# Fitting an antibody to a YkuS family protein

How can one binding surface satisfy greasy side chains, charges and exposed backbone at once? This site on a YkuS family protein from Eubacteriales mixes leucines and valines with arginines, a lysine, a histidine and a strand open to hydrogen bonding. An antibody Fv must cover the nonpolar patches without stranding polar groups away from water. Every structure and outcome here comes from computation, and none from measurement.

Target sequence: MYKKIAVEEGLSNVVQALHASGFHTTSLEEDDLKNVRAVVVKGDGTDILASPVNLHVPIVNASGRSAEEVVEVLRDRLS

Starting Fv: VH: EVQLVESGAEVKKPGSSVKVSCKASGDTSISDVASWVRQAPGQGLEWMGGIITIKGTTNYAQKFQGRVTITADESTSTAYMELSSLRSEDTAVYYCARLLLFSNPSIALFEVKAVWGQGTTVTVSS VL: QSALTQPASVSGSLGQSVTISCTGSSSNIGGGYVVSWYQQHPGKAPNLMIYDTDRPSGVSNRFSGSKSGNTASLTISGLQAEDEADYYCSSFDNITYEVFGGGTKLTVL

The predicted pose of the binder on its target:
């Protein structure tokens, strides 16, 4: 089964890199987040994010990182 | 800084209901998730349920299904937990809690802090 | 019974290290979910010490967390008197949502 990653809207290069690496992706707003294994968002400064159903998954900040760096973080954390 | 302030202590009779409030203050632009945890005297922490406000979804522990209702009023940054059909075993301290996520440019993962209310003592006795 | 198993008590001498274990199953810790560690002094609300394997800012670097398979561990080095408290682990569970361990009383000798 693919590991499903929720990705904030507007991070299409991250979505493409994740798909190329064998991940499935979904949006933060309209998907069943219960089976999500990580969340990728773009945060600036001090943020307070409404976590999806599952606050107990890794939450990766895409700001200041290439899509490949995000994928590598997820590979390392979800292995 | 965010603080969670709960309503005051309650003394209740068996069979009645209690409604505890949890108001967020400080940097109050966030009120999306409230989790409720209770602790009976001398016992451990017990998760009761929470509201997941992105989708407006509540989730309850099986033990409390049918007796607990969790709601939120975003206009006042206040969450509520109501427990009905009270029994003596429901005597406990009731906490609200939430996680706060902070970006840090030096790390890929968000930093996490937890904020807990001060606790609301509910005593159920006849 | 708690879905996450912790020892009921552990003890250590001042300046020593202790490790508190938290064992779950594939539906929680073993599924790759975050394990949180809370410290609770008598009469106080719990305090987050470790989020998975990360230490929140403001928490002493004497506290560290690790996770492998179904088991997470909290290690406290350089024990001090104020470390005497109850310690709880928690995790998401894909069947029962959120679960807590039964708690561990740490005694500093």
């Amino acid at each position: 089964m693919y590991k499903k990653i929720a990705v904030e809207e507007g991070l299409s290069n991250v979505v493409q890199a994740l798909h190329a690496s064998g991940f499935h992706t979904t949006s933060l707003e309209e998907d069943d987040l219960k089976n999500v294994r990580a969340v990728v968002v773009k945060g600036d400064g001090t943020d307070i994010l409404a976590s999806p159903v599952n606050l107990h998954v890794p939450i990766v900040n895409a700001s200041g990182r290439s899509a490949e760096e995000v994928v590598e973080v997820l590979r390392d954390r979800l292995s | 800084e965010v603080q969670l302030v709960e309503s005051g202590a309650e003394v209740k009779k068996p069979g009645s209901s209690v409604k505890v409030s949890c108001k967020a203050s400080g940097d109050t632009s966030i009120s999306d998730v409230a989790s409720w945890v209770r602790q009976a005297p001398g016992q451990g922490l017990e998760w009761m349920g929470g509201i997941i406000t992105i989708k407006g979804t509540t989730n309850y522990a099986q033990k409390f299904q049918g007796r607990v209702t969790i709601t939120a009023d975003e206009s006042t940054s206040t969450a509520y937990m109501e427990l009905s059909s009270l029994r003596s075993e429901d005597t406990a301290v009731y906490y609200c809690a939430r996680l706060l996520l902070f970006s840090n440019p030096s790390i890929a993962l968000f930093e996490v802090k937890a904020v807990w209310g001060q606790g609301t003592t509910v005593t159920v006795s006849s | 019974q708690s879905a996450l198993t912790q020892p009921a008590s552990v003890s250590g001498s001042l300046g020593q290290s202790v490790t508190i274990s938290c064992t779950g199953s594939s539906s929680n810790i073993g599924g790759g979910y975050v394990v949180s560690w809370y410290q609770q002094h008598p009469g106080k609300a719990p305090n987050l010490m470790i989020y998975d394997t990360d230490r929140p800012s403001g928490v002493s670097n004497r506290f560290s967390g690790s996770k492998s398979g179904n088991t997470a561990s909290l290690t406290i080095s350089g024990l001090q008197a104020e470390d005497e408290a109850d310690y709880y682990c928690s995790s998401f569970d894909n069947i029962t949502y959120e679960v807590f361990g039964g708690g561990t009383k740490l005694t500093v000798l």

HC and LC mark the antibody's heavy and light chains, each numbered sequentially rather than by an antibody scheme; residues without a chain label belong to the target. Each step makes replacements in the template, the best design so far, which changes only where stated.

## The HC CDR3 loop and LC CDR1

Step 1. What do HC S106Y, LC G31A and LC S91G do together? HC S106 grazes R65, the LC G31 backbone hydrogen-bonds to R37, and LC S91 has no steady target contact.

Prediction: Binding is expected to be far weaker. No reliable pose emerges, so contacts cannot explain the loss or single out a replacement.

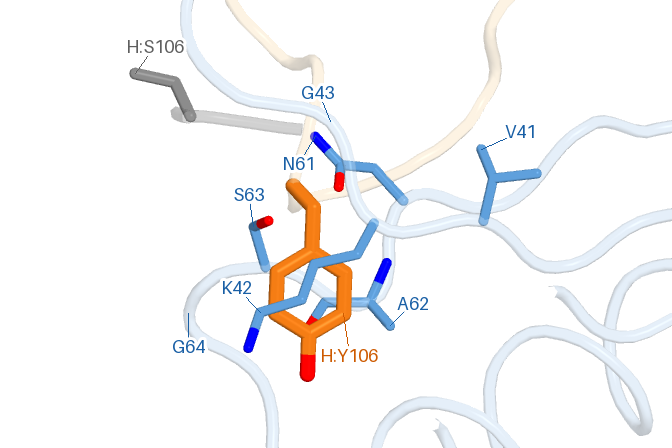
HC S106Y laid onto the template's pose near V41, G43 and N61, with the old side chain gray, the new one orange and target residues blue. The close-ups each come from a single predicted structure, whose polar contacts are dashed; only those that persist from model to model count as bonds in the text.

Step 2. What about HC I107L, HC L109Q and LC V34I? The HC I107 backbone bonds to R65, HC L109 rests against V60 and R77, and LC V34 touches H56 and V57, pairing backbones with H56.

Prediction: Computed affinity is about the same. HC L107 keeps its bond, HC Q109 leaves V60 but hydrogen-bonds to R77, and LC I34 adds P58. Losses elsewhere, including the backbone bond from HC F110 to I59, may offset the gains.

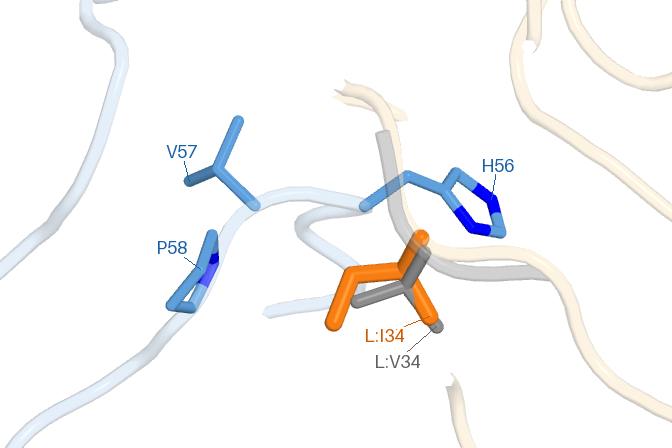
LC V34I beside H56, V57 and P58.

Step 3. How does HC A108D fare alone? The alanine lies against R65 and V73 and pairs its backbone with that of N61.

Prediction: It is expected to enhance affinity and enters the template. The aspartate keeps the N61 and V73 contacts and forms a salt bridge with R65, the likely source of the gain. The pose also shifts, adding hydrogen bonds from HC S103 to N61 and LC E98 to H56.

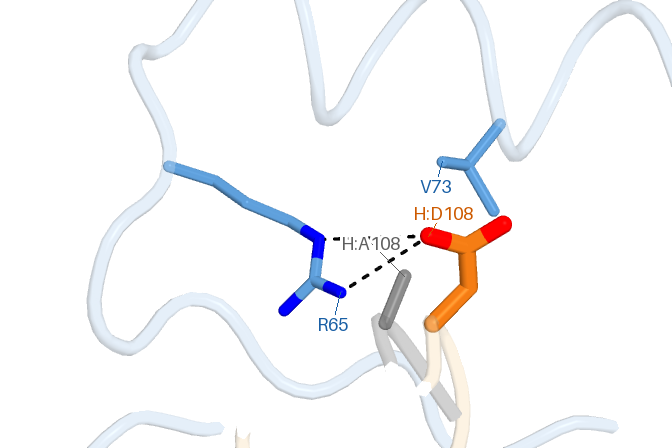
HC A108D with R65 and V73.

Step 4. What follows from HC S103F with LC G32Y? The serine hydrogen-bonds to N61, while the glycine only brushes R37.

Prediction: The pair is strongly disfavored by the calculation and yields no dependable pose. Phenylalanine cannot make the serine's side-chain bond, and either ring might crowd the interface, but the cause is unresolved.

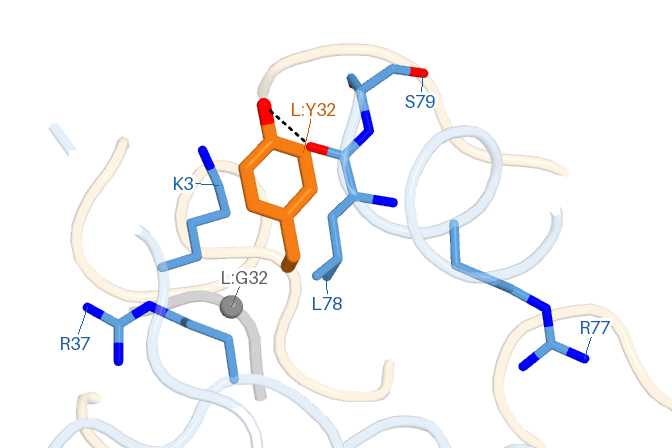
LC G32Y near K3, R37 and R77.

## Around the target's T46 to N61 stretch

Step 5. What happens with HC S31Y, LC Y51D and LC T53W? HC S31, in CDR1, skims L49. The framework residue LC Y51 bonds to the L55 backbone, and LC T53, in CDR2, scarcely reaches R77.

Prediction: The set is predicted to boost binding, and all three join the template. In a shifted pose, HC Y31 covers T46, L49 and L55 and bonds to the L49 backbone. LC D51 hydrogen-bonds to H56, and LC W53 leans on R37. The new rings plausibly bury more surface, though this step cannot divide the credit.

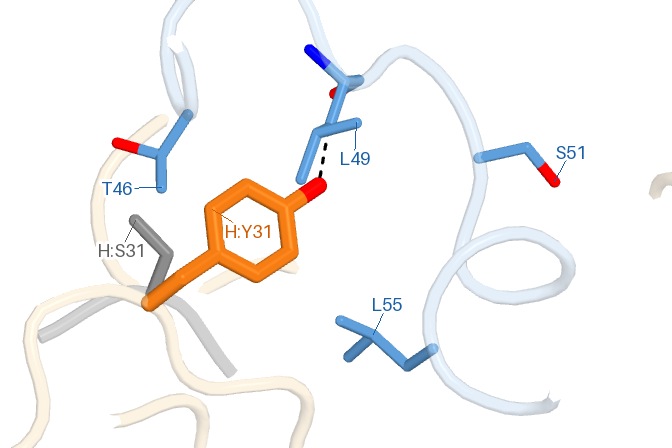
HC S31Y among T46, L49 and L55, with the old binder laid onto the new pose.

Step 6. Does HC F110L change anything? This CDR3 residue lies across V41, I59, V60 and N61 and shares a backbone bond with I59.

Prediction: Modelled binding is essentially unchanged. Leucine keeps the bond and touches I59 and N61, suggesting that a smaller hydrophobic side chain suffices along this strand.

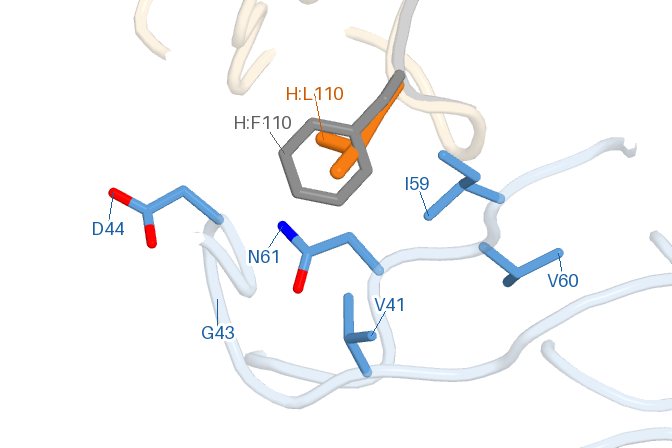
HC F110L against V41, I59, V60 and N61.

Step 7. What does LC G32Y do by itself? In the present template, this CDR1 glycine pairs its backbone with that of N35.

Prediction: It is expected to reduce affinity. Tyrosine touches M1 and N35, but the backbone bond disappears. Glycine may permit a loop shape that a bulky residue cannot easily adopt.

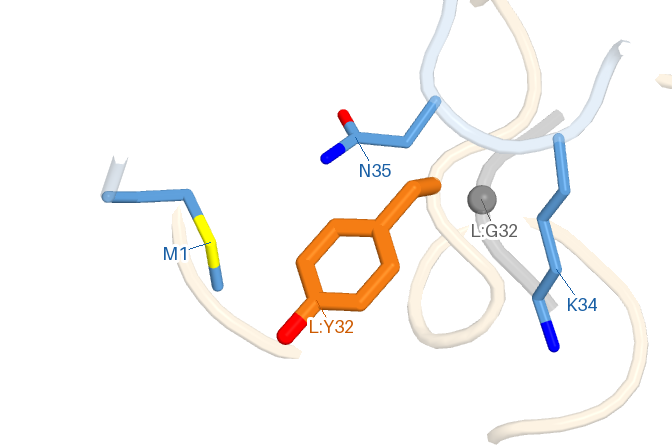
LC G32Y beside M1, K34 and N35.

Step 8. How do HC Y31A, HC L99E and LC W53T combine? HC Y31 covers T46, L49 and L55, HC L99 in CDR3 touches L55 and H56, and LC W53 meets R37.

Prediction: The variant comes out far behind in the prediction. HC A31 retains only L49, HC E99 bonds to H56 but leaves L55, and LC T53 has no lasting contact. Lost packing is a likely cause, perhaps compounded by placing a charge beside a nonpolar patch.

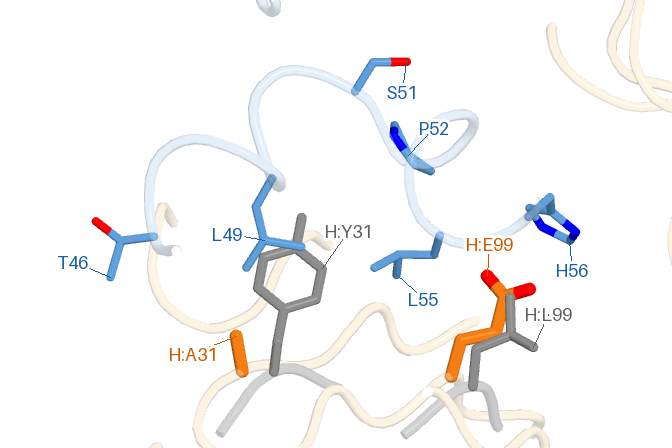
HC Y31A and HC L99E with T46, L49, L55 and H56.

Step 9. Where do LC G31K, LC V34Q and LC I95H lead? LC G31 lightly touches K34 and N35, LC V34 rests on H56, and LC I95 in CDR3 contacts E30, L33, S51 and V53.

Prediction: Computed binding is far weaker, with no trustworthy pose to explain it. Making two hydrophobic contacts polar could hurt, as could putting lysine near K34.

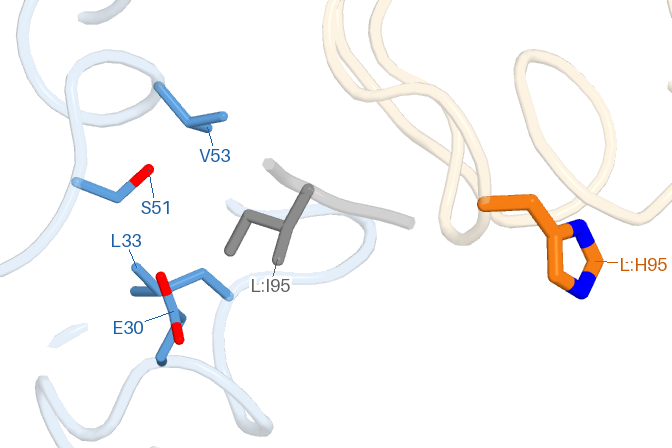
LC I95H laid onto the template's pose near E30, L33, S51 and V53.

Step 10. What comes of HC K55R with LC S36Y? The CDR2 lysine bonds to the L49 backbone, and the CDR1 serine just reaches H56.

Prediction: The pair is predicted to diminish binding greatly. Arginine bonds to the D47 and L49 backbones, and tyrosine to that of L55. However, HC L99 loses H56, HC V112 loses L55, and LC G32 loses its N35 bond. The larger side chains may gain their contacts by displacing others.

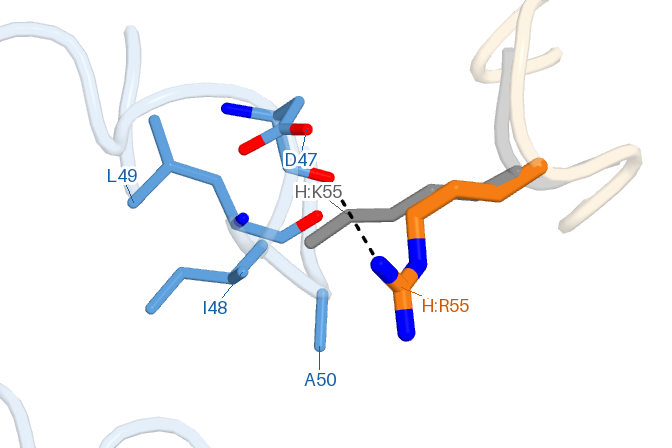
HC K55R near D47, L49 and A50, with the old binder laid onto the new pose.

## The CDR3 loops and HC CDR1

Step 11. What is the effect of HC I107A with LC N94D? The isoleucine bonds to R65 through its backbone, while the CDR3 asparagine now has no steady partner on the target.

Prediction: The pair comes out ahead in the prediction and passes into the template. Alanine preserves the backbone bond, and LC D94 forms a salt bridge with K34. That charge pairing is a plausible reason, although neither replacement is tested alone.

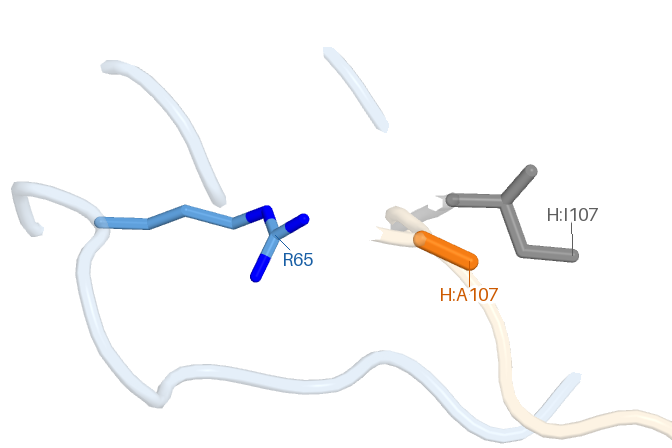
HC I107A next to R65.

Step 12. How about HC Y31A with HC F102Y? HC Y31 spans T46, L49 and L55 and bonds to the L49 backbone; HC F102 in CDR3 makes no consistent target contact.

Prediction: Expected affinity is reduced. Alanine touches only L49, and HC Y102 still finds no partner, so the missing ring at HC 31 is the likelier cause.

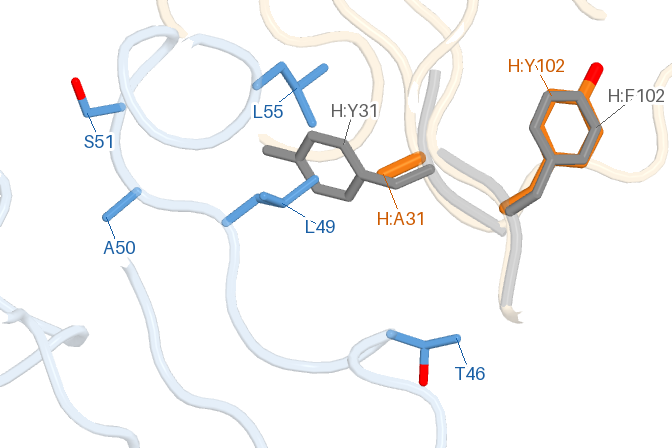
HC Y31A and HC F102Y with T46, L49 and L55.

Step 13. What do LC S36W and LC F92D bring? The serine now hydrogen-bonds to H56, and the CDR3 phenylalanine sits against P52, V53 and H56.

Prediction: The calculation strongly disfavors them. Tryptophan touches H56 without bonding to it, aspartate bonds to H56 but gives up P52 and V53, and the pose shifts. Crowding at LC 36, lost nonpolar cover at LC 92, or both may be responsible.

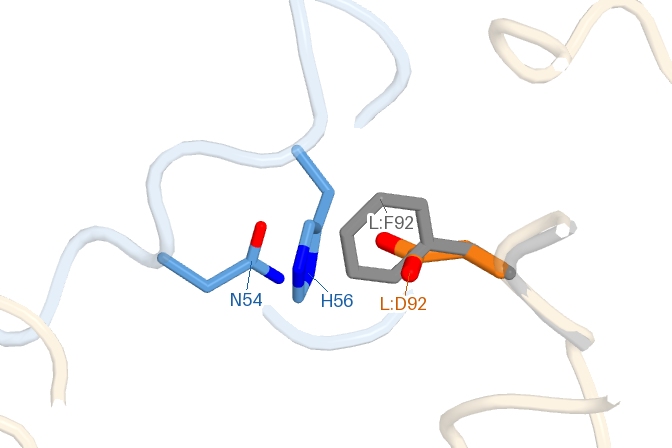
LC F92D near N54 and H56, with the old binder laid onto the new pose.

Step 14. What does HC Y31S, a return to the starting residue, do alone? The tyrosine contacts T46, L49 and L55 and hydrogen-bonds to the L49 backbone.

Prediction: Modelled binding is weaker. Serine merely grazes L49, while HC I30 loses its packing against T46, HC I52 leaves P52, and HC K55 loses its L49 bond. This isolates a contribution from the tyrosine, which probably both covers the patch and steadies its neighbors.

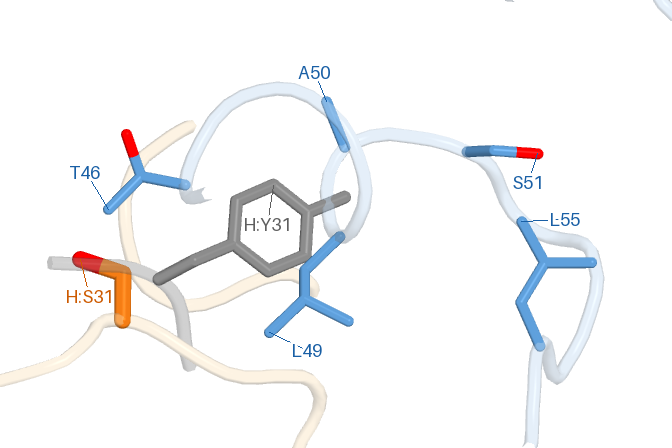
HC Y31S facing T46, L49 and L55.

Step 15. How does HC S106Q compare? This CDR3 serine's backbone hydrogen-bonds to R65.

Prediction: The calculation puts it about level with the template. Glutamine makes only glancing contact with R65, so that particular bond seems to contribute little.

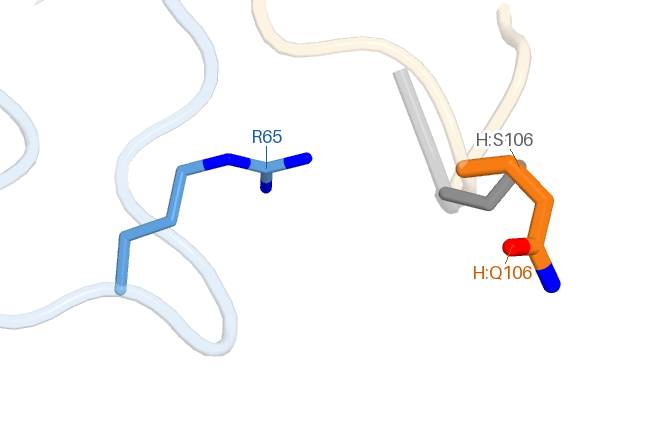
HC S106Q beside R65.

Step 16. What results from HC L109F, LC D51M and LC D94T? HC L109 touches V60, LC D51 hydrogen-bonds to H56, and LC D94 pairs its charge with K34.

Prediction: The set is predicted to diminish binding. Phenylalanine spreads over P58, V60, V73 and R77, but methionine holds no steady contact and threonine only skims K34 and N35. The lost polar interactions may outweigh the added packing.

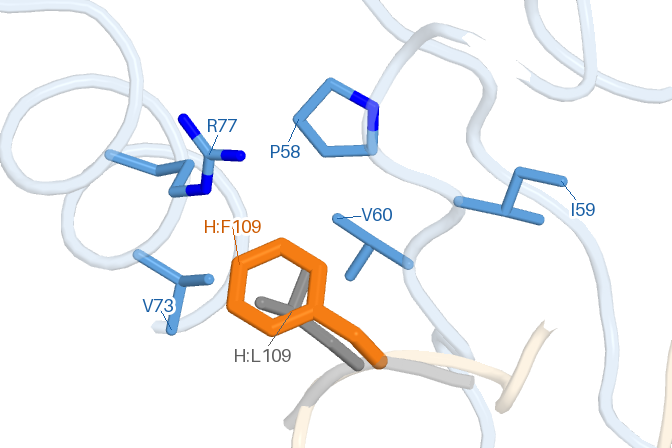
HC L109F among P58, V60, V73 and R77.

## The whole interface

The best design is the template from step 11, carrying HC S31Y, HC I107A, HC A108D, LC Y51D, LC T53W and LC N94D. Its predicted binding is far stronger than that of the start, and its interface is modelled with confidence.

Final Fv: VH: EVQLVESGAEVKKPGSSVKVSCKASGDTSIYDVASWVRQAPGQGLEWMGGIITIKGTTNYAQKFQGRVTITADESTSTAYMELSSLRSEDTAVYYCARLLLFSNPSADLFEVKAVWGQGTTVTVSS VL: QSALTQPASVSGSLGQSVTISCTGSSSNIGGGYVVSWYQQHPGKAPNLMIDDWDRPSGVSNRFSGSKSGNTASLTISGLQAEDEADYYCSSFDDITYEVFGGGTKLTVL

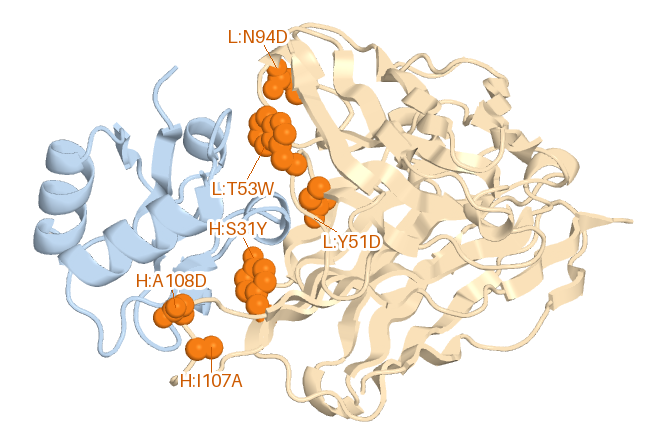
The final complex, with the target pale blue, the binder pale orange and side chains that differ from the start as orange spheres.

What does this target want from a binder? The predictions favor acidic side chains facing its basic ones: HC D108 at R65, LC D94 at K34 and the original LC D54 at R77. Only HC D108 is supported by a lone replacement.

They also favor tyrosine at HC 31 over T46, L49 and L55, with HC L99 and LC F92 extending the nonpolar cover toward H56. That histidine has small polar partners in LC S36 and LC D51. Along the I59 to N61 strand, HC 108 and HC 110 supply backbone bonds, and either phenylalanine or leucine serves at HC 110.

The predictions argue against shrinking HC Y31 or putting tyrosine in place of LC G32. Less certainly, because these changes come in groups, they discourage large rings at LC 36, acids at HC 99 or LC 92, and removal of the LC 51 and LC 94 aspartates.